A site that mixes charged and nonpolar groups poses a chemical problem: a binder must cover the nonpolar surface while replacing the water it strips from the charges. The target here, a nuclear transport factor 2 family protein from Nocardia, presents such a mixture across helices, strands and loops. The binder is an antibody Fv. All structures and binding outcomes are computed predictions, and none comes from an assay.

Target sequence: MQQWLEGYESAWRTPGTAAVGELFADAAEYYVSPWAAPITGRAAIAAFWEAGRDGPDEPFTMTAELIAVDGDTAVARVGVEYLRDTPASWRDLWVLRFDHTGRCVRFEEWPFAPDQPDGQDHSAPPSTPK

Starting design: VH: QVQLVQSGAEVKKPGASVKVSCKASGYIVTDYAMHWVRQAPGQGLEWMGRIPREVDLTKYAPRLQDRVTMTRDTSTSTVYMELSSLRSEDTAVYYCARRRYKGLAYWGQGTTVTVSS VL: DVVMTQSPLSLPVTLGQPASISCKSSQSLLYPLHFSPLNWFQQRPGQSPRRLIYEVSKRASGVPDRFSGSGSGTDFTLKISRVEAEDVGVYYCMQENYGQSTFGQGTRLEIK

A model of the two together, with the target as the first chain:
Amino acid sequence: MQQWLEGYESAWRTPGTAAVGELFADAAEYYVSPWAAPITGRAAIAAFWEAGRDGPDEPFTMTAELIAVDGDTAVARVGVEYLRDTPASWRDLWVLRFDHTGRCVRFEEWPFAPDQPDGQDHSAPPSTPK
Amino acid sequence: QVQLVQSGAEVKKPGASVKVSCKASGYIVTDYAMHWVRQAPGQGLEWMGRIPREVDLTKYAPRLQDRVTMTRDTSTSTVYMELSSLRSEDTAVYYCARRRYKGLAYWGQGTTVTVSS
Amino acid sequence: DVVMTQSPLSLPVTLGQPASISCKSSQSLLYPLHFSPLNWFQQRPGQSPRRLIYEVSKRASGVPDRFSGSGSGTDFTLKISRVEAEDVGVYYCMQENYGQSTFGQGTRLEIK
Repeated sequence: MQQWLEGYESAWRTPGTAAVGELFADAAEYYVSPWAAPITGRAAIAAFWEAGRDGPDEPFTMTAELIAVDGDTAVARVGVEYLRDTPASWRDLWVLRFDHTGRCVRFEEWPFAPDQPDGQDHSAPPSTPK
Repeated sequence: QVQLVQSGAEVKKPGASVKVSCKASGYIVTDYAMHWVRQAPGQGLEWMGRIPREVDLTKYAPRLQDRVTMTRDTSTSTVYMELSSLRSEDTAVYYCARRRYKGLAYWGQGTTVTVSS
Repeated sequence: DVVMTQSPLSLPVTLGQPASISCKSSQSLLYPLHFSPLNWFQQRPGQSPRRLIYEVSKRASGVPDRFSGSGSGTDFTLKISRVEAEDVGVYYCMQENYGQSTFGQGTRLEIK
């Protein structure tokens, strides 16, 4: 599982999408947020990666800490820093499920940016009981 | 230092094809996707598609998918857009554009294509 | 397909006054780690488009700080705090989603 996380970073830094087949099962589900419909299958995941990357020289750092493992399920705490004209930061939880070959069958990204409004308290108003 | 230089203006008849070139300099053309955007006279911008680093992942706008082809010649650092079965509605300025940190940061000068009978 | 709807389509403004342009998407734009779905462009008369704002709110290099972008979900806004004569032109929002992009219709800014 830690090796898979290292493989993901290496694949993201590498031109092309050949590594998607090594990381993901054929019918894998890829959630870019908890509210998103999944991107399903290797071909769709590859197209998504290609669309999302600027080029081989996009400067970023990534940290990944495996914080829980239960059977075929893992949770990782991930930090990403993009080194742009205006820097961008992300803090993620990744919820991952693997098949018996070690390929990911379900990738759930729970992403948070520093100024993201949806990370705020959602308490009900005092006059609207829950 | 990134520069996108497009081919010259073209006049075509309905039913013909046009192939617009975009020569890239200041970077390796296979390292970045190239987008094509057109603008009819007095109208807004219309995204036509992109040819990515992996050519088999080329994506076209659904309205144009049957008539547009995008190709790349790495030996000349040139990207091409070909639009077939031209109609008068295809009269437009055609732009190539490249991403930087999301969004289309670098734009060609535009190529005017006029379709008239 | 994601449809981007701008309002107003025509925006006459007095010099030195603020301007605001709305862009609404037909579906919520995802804000994933690897995508920043909403960009703003300026096109001056007779010129190629120029990127103003990327990733909703980040100004491109060389863009004056009187330009700002904001929004989330389906609703996005470009603001100009004090309009100057060189701001005349047409402004476009553009979404990027799963390798497909669409532009808004454009907003023509003119000095009245």

Numbering is sequential along each chain rather than following an antibody scheme. Binder residues are labelled VH or VL, and unlabelled residues belong to the target. Each round mutates the baseline, the best design so far.

## Round 1: VL L33G

VL L33, in CDR-L1, rests against E109 on a target strand. The predicted outcome of replacing it with glycine is a loss against the baseline. The glycine cannot be placed reliably in the model, so lost packing and a looser loop are only possible explanations. Leucine stays.

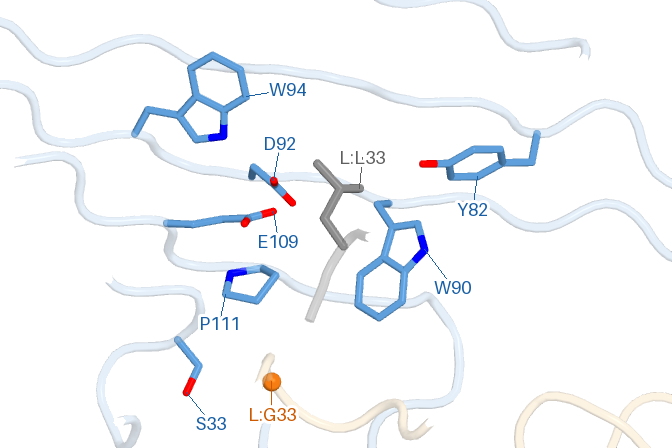
VL L33G laid onto the earlier pose near W90, D92 and E109, with the old side chain gray, the new residue orange and target residues blue. Throughout, dashed lines are the polar contacts of just the one model drawn; the discussion ignores those that don't recur across predictions.

## Round 2: VL L33R

The same leucine beside E109 now becomes arginine. Set against the baseline, this variant is predicted to bind tighter. The arginine lies against W90 and forms salt bridges with D92 and E109. A long side chain with a positive tip plausibly suits both the aromatic ring and the paired acids. VL L33R joins the baseline.

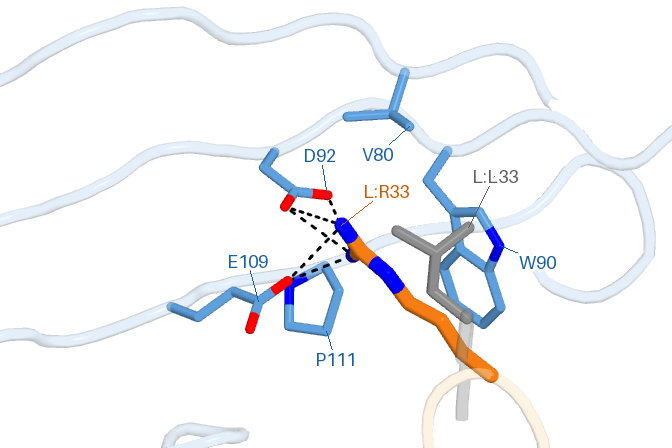
VL L33R near W90, D92 and E109, with the old binder laid onto the new pose.

## Round 3: VH E54D/L57F

In CDR-H2, VH E54 touches G16 and hydrogen-bonds to T17, close to the like charge of E50. VH L57 contacts A47 and E50. Adding both mutations should leave predicted binding about the same. The aspartate gives up G16 and T17 but bonds to E50 through its backbone, while the phenylalanine adds A46. Gains and losses may cancel, and neither mutation is kept.

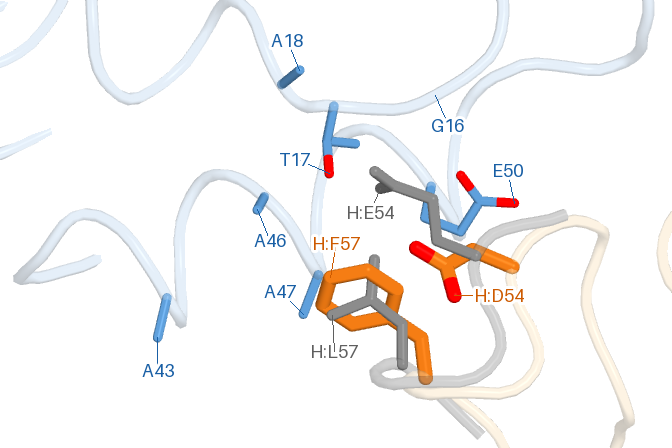
VH E54D/L57F near T17, A46, A47 and E50.

## Round 4: VH D31I/K102N

VH D31 touches P56, and VH K102 makes backbone-mediated hydrogen bonds with G52 and D54. The modelled variant engages the target less strongly than the baseline does. Isoleucine keeps the P56 contact, but asparagine loses those bonds and the pose shifts. The missing bonds may matter, though the two mutations cannot be separated. Both are dropped.

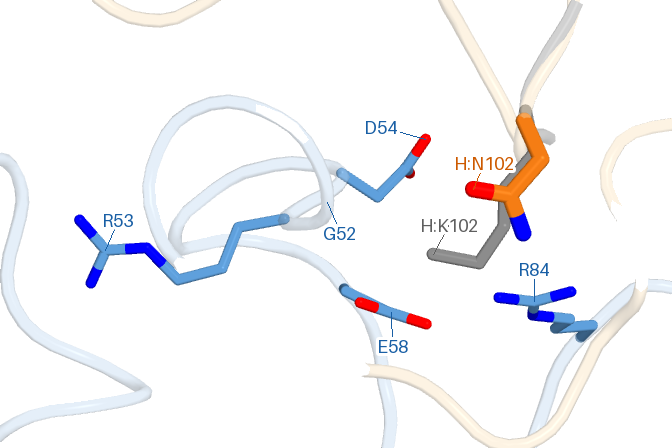
VH K102N near G52, D54 and R84.

## Round 5: VL L30F/P32S

Neither VL L30 nor VL P32 consistently touches the target in the baseline. The computed effect of mutating both is favorable for binding. Phenylalanine reaches V32, S33 and A36, and serine also meets V32. The larger ring may cover more surface, and removing proline may let CDR-L1 settle differently. The pair shares the credit and is carried forward.

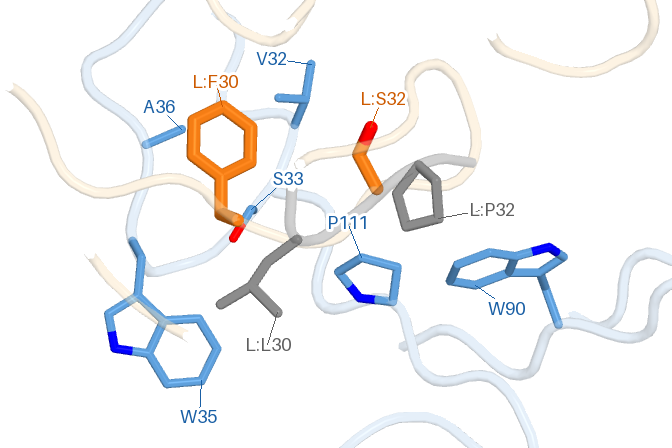
VL L30F/P32S near V32, S33 and A36.

## Round 6: VH K102I/VL R33L

VH K102 now only grazes W90. VL R33 contacts V80 and W90, hydrogen-bonds to Y82 and pairs with D92 and E109. Relative to the baseline, the predicted outcome is a large loss. The isoleucine finds no lasting partner, and the leucine retains only W90. Round 2 suggests that the lost salt bridges contribute, although VH K102I may add to the cost. The baseline stands.

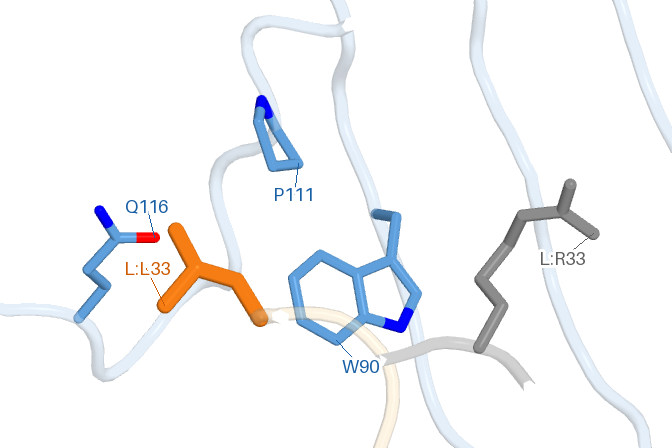
VL R33L near W90, P111 and Q116, with the old binder laid onto the new pose.

## Round 7: VH D31F/VL H34N

VH D31 lies against P56, while VL H34 touches W12, V32 and F48 and hydrogen-bonds to E109. Compared with the baseline, the variant is expected to bind more weakly. Phenylalanine still reaches only P56. Asparagine exchanges V32 for G52 and loses the bond to E109, a plausible cost that this pairing does not isolate. Neither is kept.

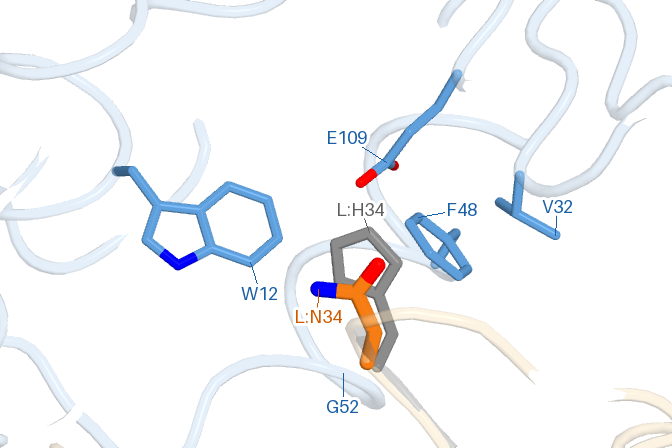
VL H34N near W12, F48, G52 and E109.

## Round 8: VL F30Y/F35M

VL F30 contacts V32, S33 and A36, and VL F35 covers F48, A51 and G52 on a helix. Adding these mutations should make little difference to predicted binding. Tyrosine gains a hydrogen bond to the W35 backbone, whereas methionine holds only F48, and VH R99 loses its salt bridge with D54. The new bond may help offset these losses. The baseline is unchanged.

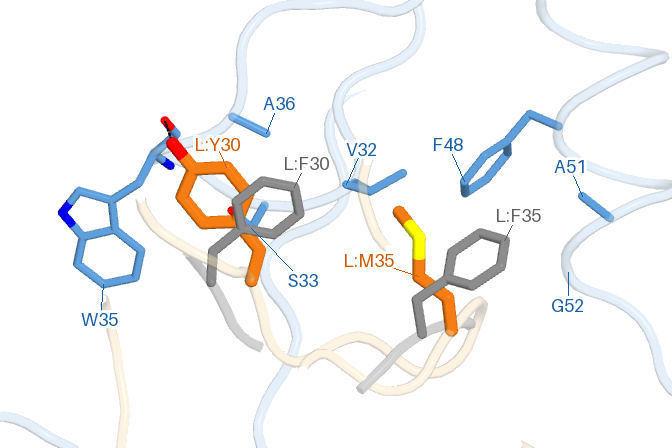
VL F30Y/F35M near W35, F48, A51 and G52.

## Round 9: VH P52A/VL G99L

VH P52 just brushes E50, and VL G99 has no persistent target contact. In the prediction, the variant engages the target more strongly than the baseline does. Alanine sits against E50, and neighboring VH R53 gains hydrogen bonds to the backbone of target E50 and R53. Removing proline may let CDR-H2 position that arginine better. The leucine makes no lasting contact, but an indirect contribution remains possible. Both enter the baseline.

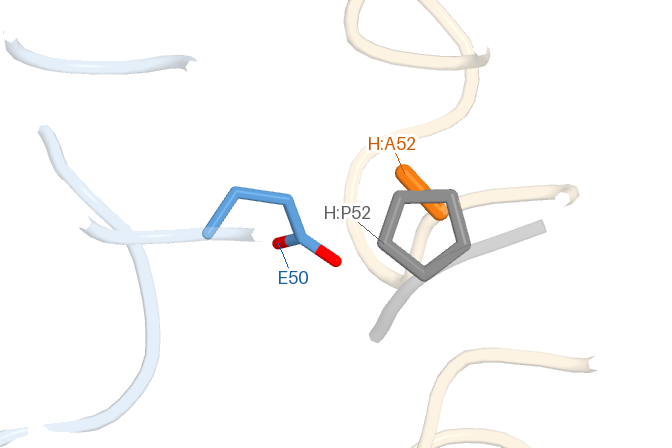
VH P52A beside E50.

## Round 10: VH R99H/VL F30Y

VH R99 hydrogen-bonds to the backbone of A51 and G52, and VL F30 now rests on W35. The predicted effect of this pair is unfavorable. Histidine keeps only the A51 bond, and tyrosine merely skims S33. Arginine's reach probably serves these backbone carbonyls better, though the lost W35 contact may also count. Both mutations are set aside.

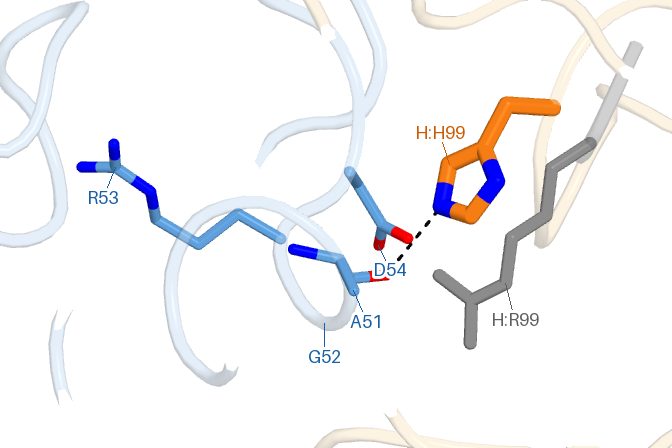
VH R99H near A51, G52 and D54.

## Round 11: VH R53N/VL R33W

VH R53 forms a salt bridge with E50 and bonds to the target backbone at E50, R53 and D54. VL R33 pairs with D92 and E109 beside V80, Y82 and W90. The computed binding outcome is a loss against the baseline. Asparagine keeps only its backbone bond to E50. Tryptophan adds Y8 and W12 and hydrogen-bonds to D92 and E109, but cannot balance their charge. Wider packing apparently fails to repay the removal of two positive charges, so both arginines stay.

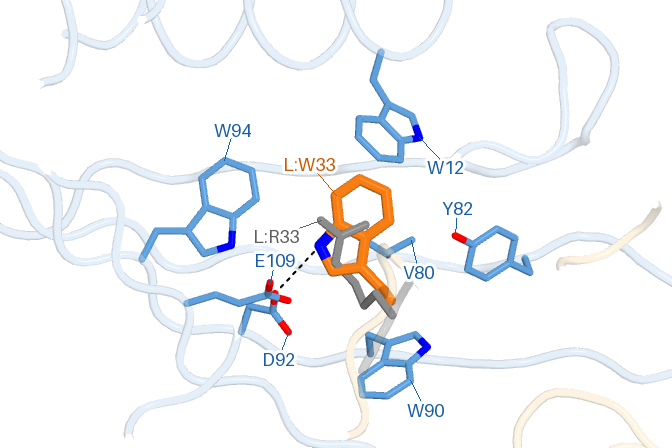
VL R33W among W12, Y82, W90, D92 and E109.

## Round 12: VL Y31N/Y98I

VL Y31 contacts W90 and Q116, and VL Y98, in CDR-L3, spans I39, A47 and F48. Beside the baseline, this variant is predicted to be the weaker binder. Asparagine loses Q116 and isoleucine loses I39, suggesting that the smaller side chains cannot span what the rings do. Both tyrosines remain.

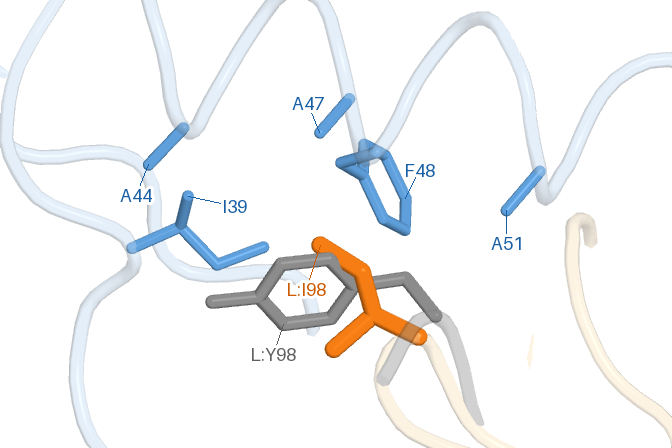
VL Y98I near I39, A47 and F48.

## Round 13: VH Y32R/VL Y31F

VH Y32 lies along D54 and G55 and hydrogen-bonds to D57, while VL Y31 touches W90 and Q116. Adding these mutations is expected to weaken binding. The new arginine forms a salt bridge with D57, but VH R100 loses its own, so the bridge may simply change hands. Phenylalanine leaves W90 and picks up P117. Either change could be responsible, and neither is kept.

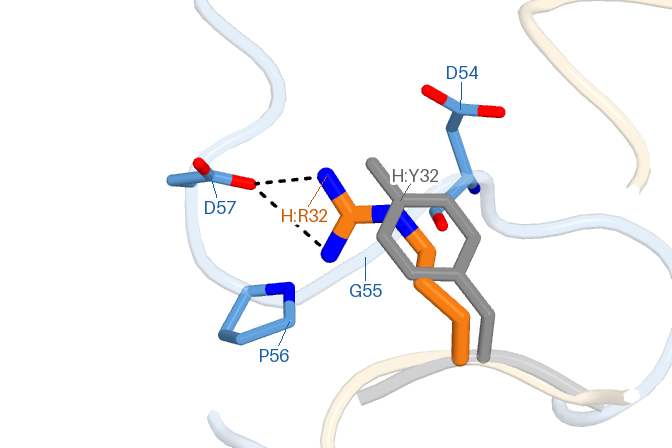
VH Y32R near D54, G55 and D57.

## Round 14: VH R100W/VL Y31V

VH R100, in CDR-H3, forms salt bridges with D54 and D57, and VL Y31 again starts against W90 and Q116. The modelled variant holds the target less strongly than the baseline does. Valine keeps both partners. Tryptophan spreads over D54, D57, E58 and P59 without salt bridges, which suggests that this acidic loop prefers charge to bulk, although the valine may share the blame. The baseline stays.

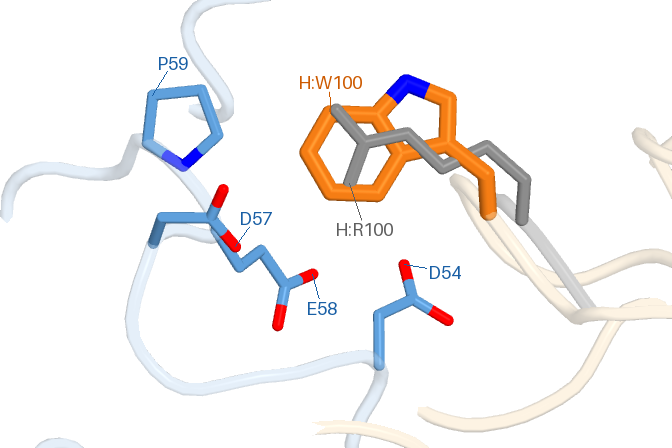
VH R100W near D54, D57, E58 and P59.

## Round 15: VH R50L/R99Y

VH R50 makes only glancing contact with A51, and VH R99 bonds to the A51 and G52 backbone. The computed effect on binding is unfavorable. Leucine settles against A51, but tyrosine makes neither backbone bond. The pose also shifts, and VH R53 loses hydrogen bonds to E50. As in round 10, an anchoring role for VH R99 is plausible but unproven. The pair is discarded.

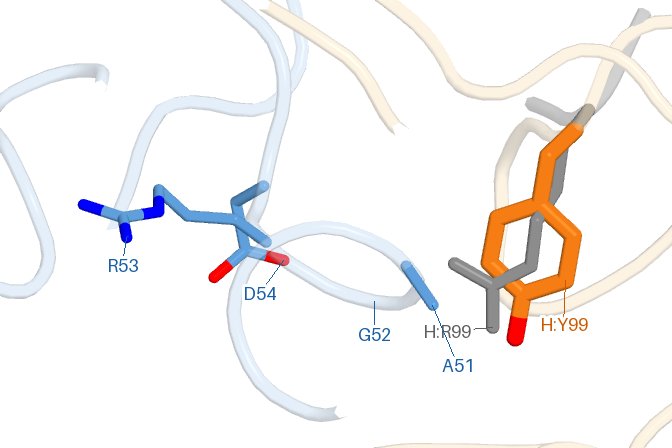
VH R99Y near A51, G52 and D54.

## Round 16: VH L57F/VL Y98V

VH L57 contacts A46, A47 and E50, and VL Y98 contacts I39, A47 and F48. With the baseline as the comparison, the predicted outcome is a loss. Phenylalanine keeps the same partners, while valine trades I39 for A51. VH L57F belongs to a neutral pair in round 3, and I39 is also lost in round 12, so the missing tyrosine is the likelier cause. Neither mutation is kept.

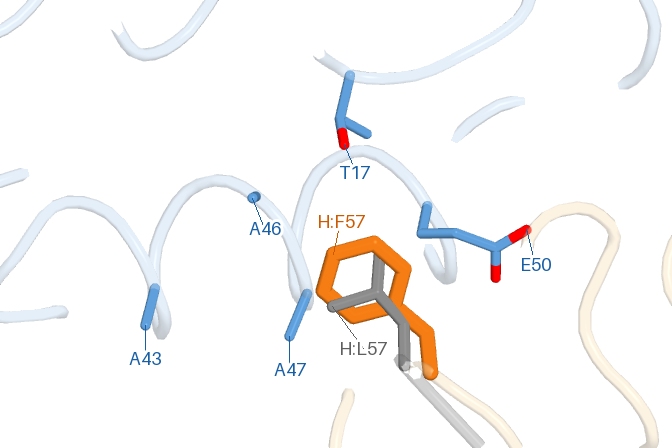
VH L57F near A46, A47 and E50.

## What the target wants

The best design carries VH P52A and VL L30F/P32S/L33R/G99L. It is predicted to bind far better than the start, and its interface is modelled with confidence.

Final design: VH: QVQLVQSGAEVKKPGASVKVSCKASGYIVTDYAMHWVRQAPGQGLEWMGRIAREVDLTKYAPRLQDRVTMTRDTSTSTVYMELSSLRSEDTAVYYCARRRYKGLAYWGQGTTVTVSS VL: DVVMTQSPLSLPVTLGQPASISCKSSQSLFYSRHFSPLNWFQQRPGQSPRRLIYEVSKRASGVPDRFSGSGSGTDFTLKISRVEAEDVGVYYCMQENYLQSTFGQGTRLEIK

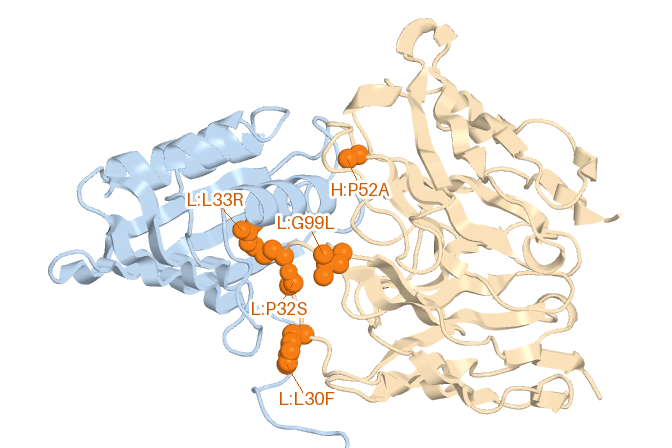
The final complex, with the target pale blue, the binder pale orange and side chains that differ from the start as orange spheres.

The predictions favor long, positive side chains facing the target's acids. The clearest case, and the only gain isolated by a single mutation, is VL R33, which reaches D92 and E109 alongside W90. Paired mutations also support VH R53 at E50, VH R100 at D54 and D57, and VH R99 at the backbone of A51 and G52.

Around these charges, the predictions favor rings: VL F30 near W35, VL Y31 across W90 and Q116, VL Y98 reaching I39, and VL H34 combining aromatic contact with a bond to E109. Small residues in place of proline at VH 52 and VL 32 accompany predicted gains, while VH 54, VH 57 and VL 35 appear more tolerant. The changes to avoid, on this computed evidence, are shrinking the interface tyrosines of VL, giving up hydrogen bonds to the target backbone, and trading a charge-paired arginine for a neutral side chain, even one that touches more of the target.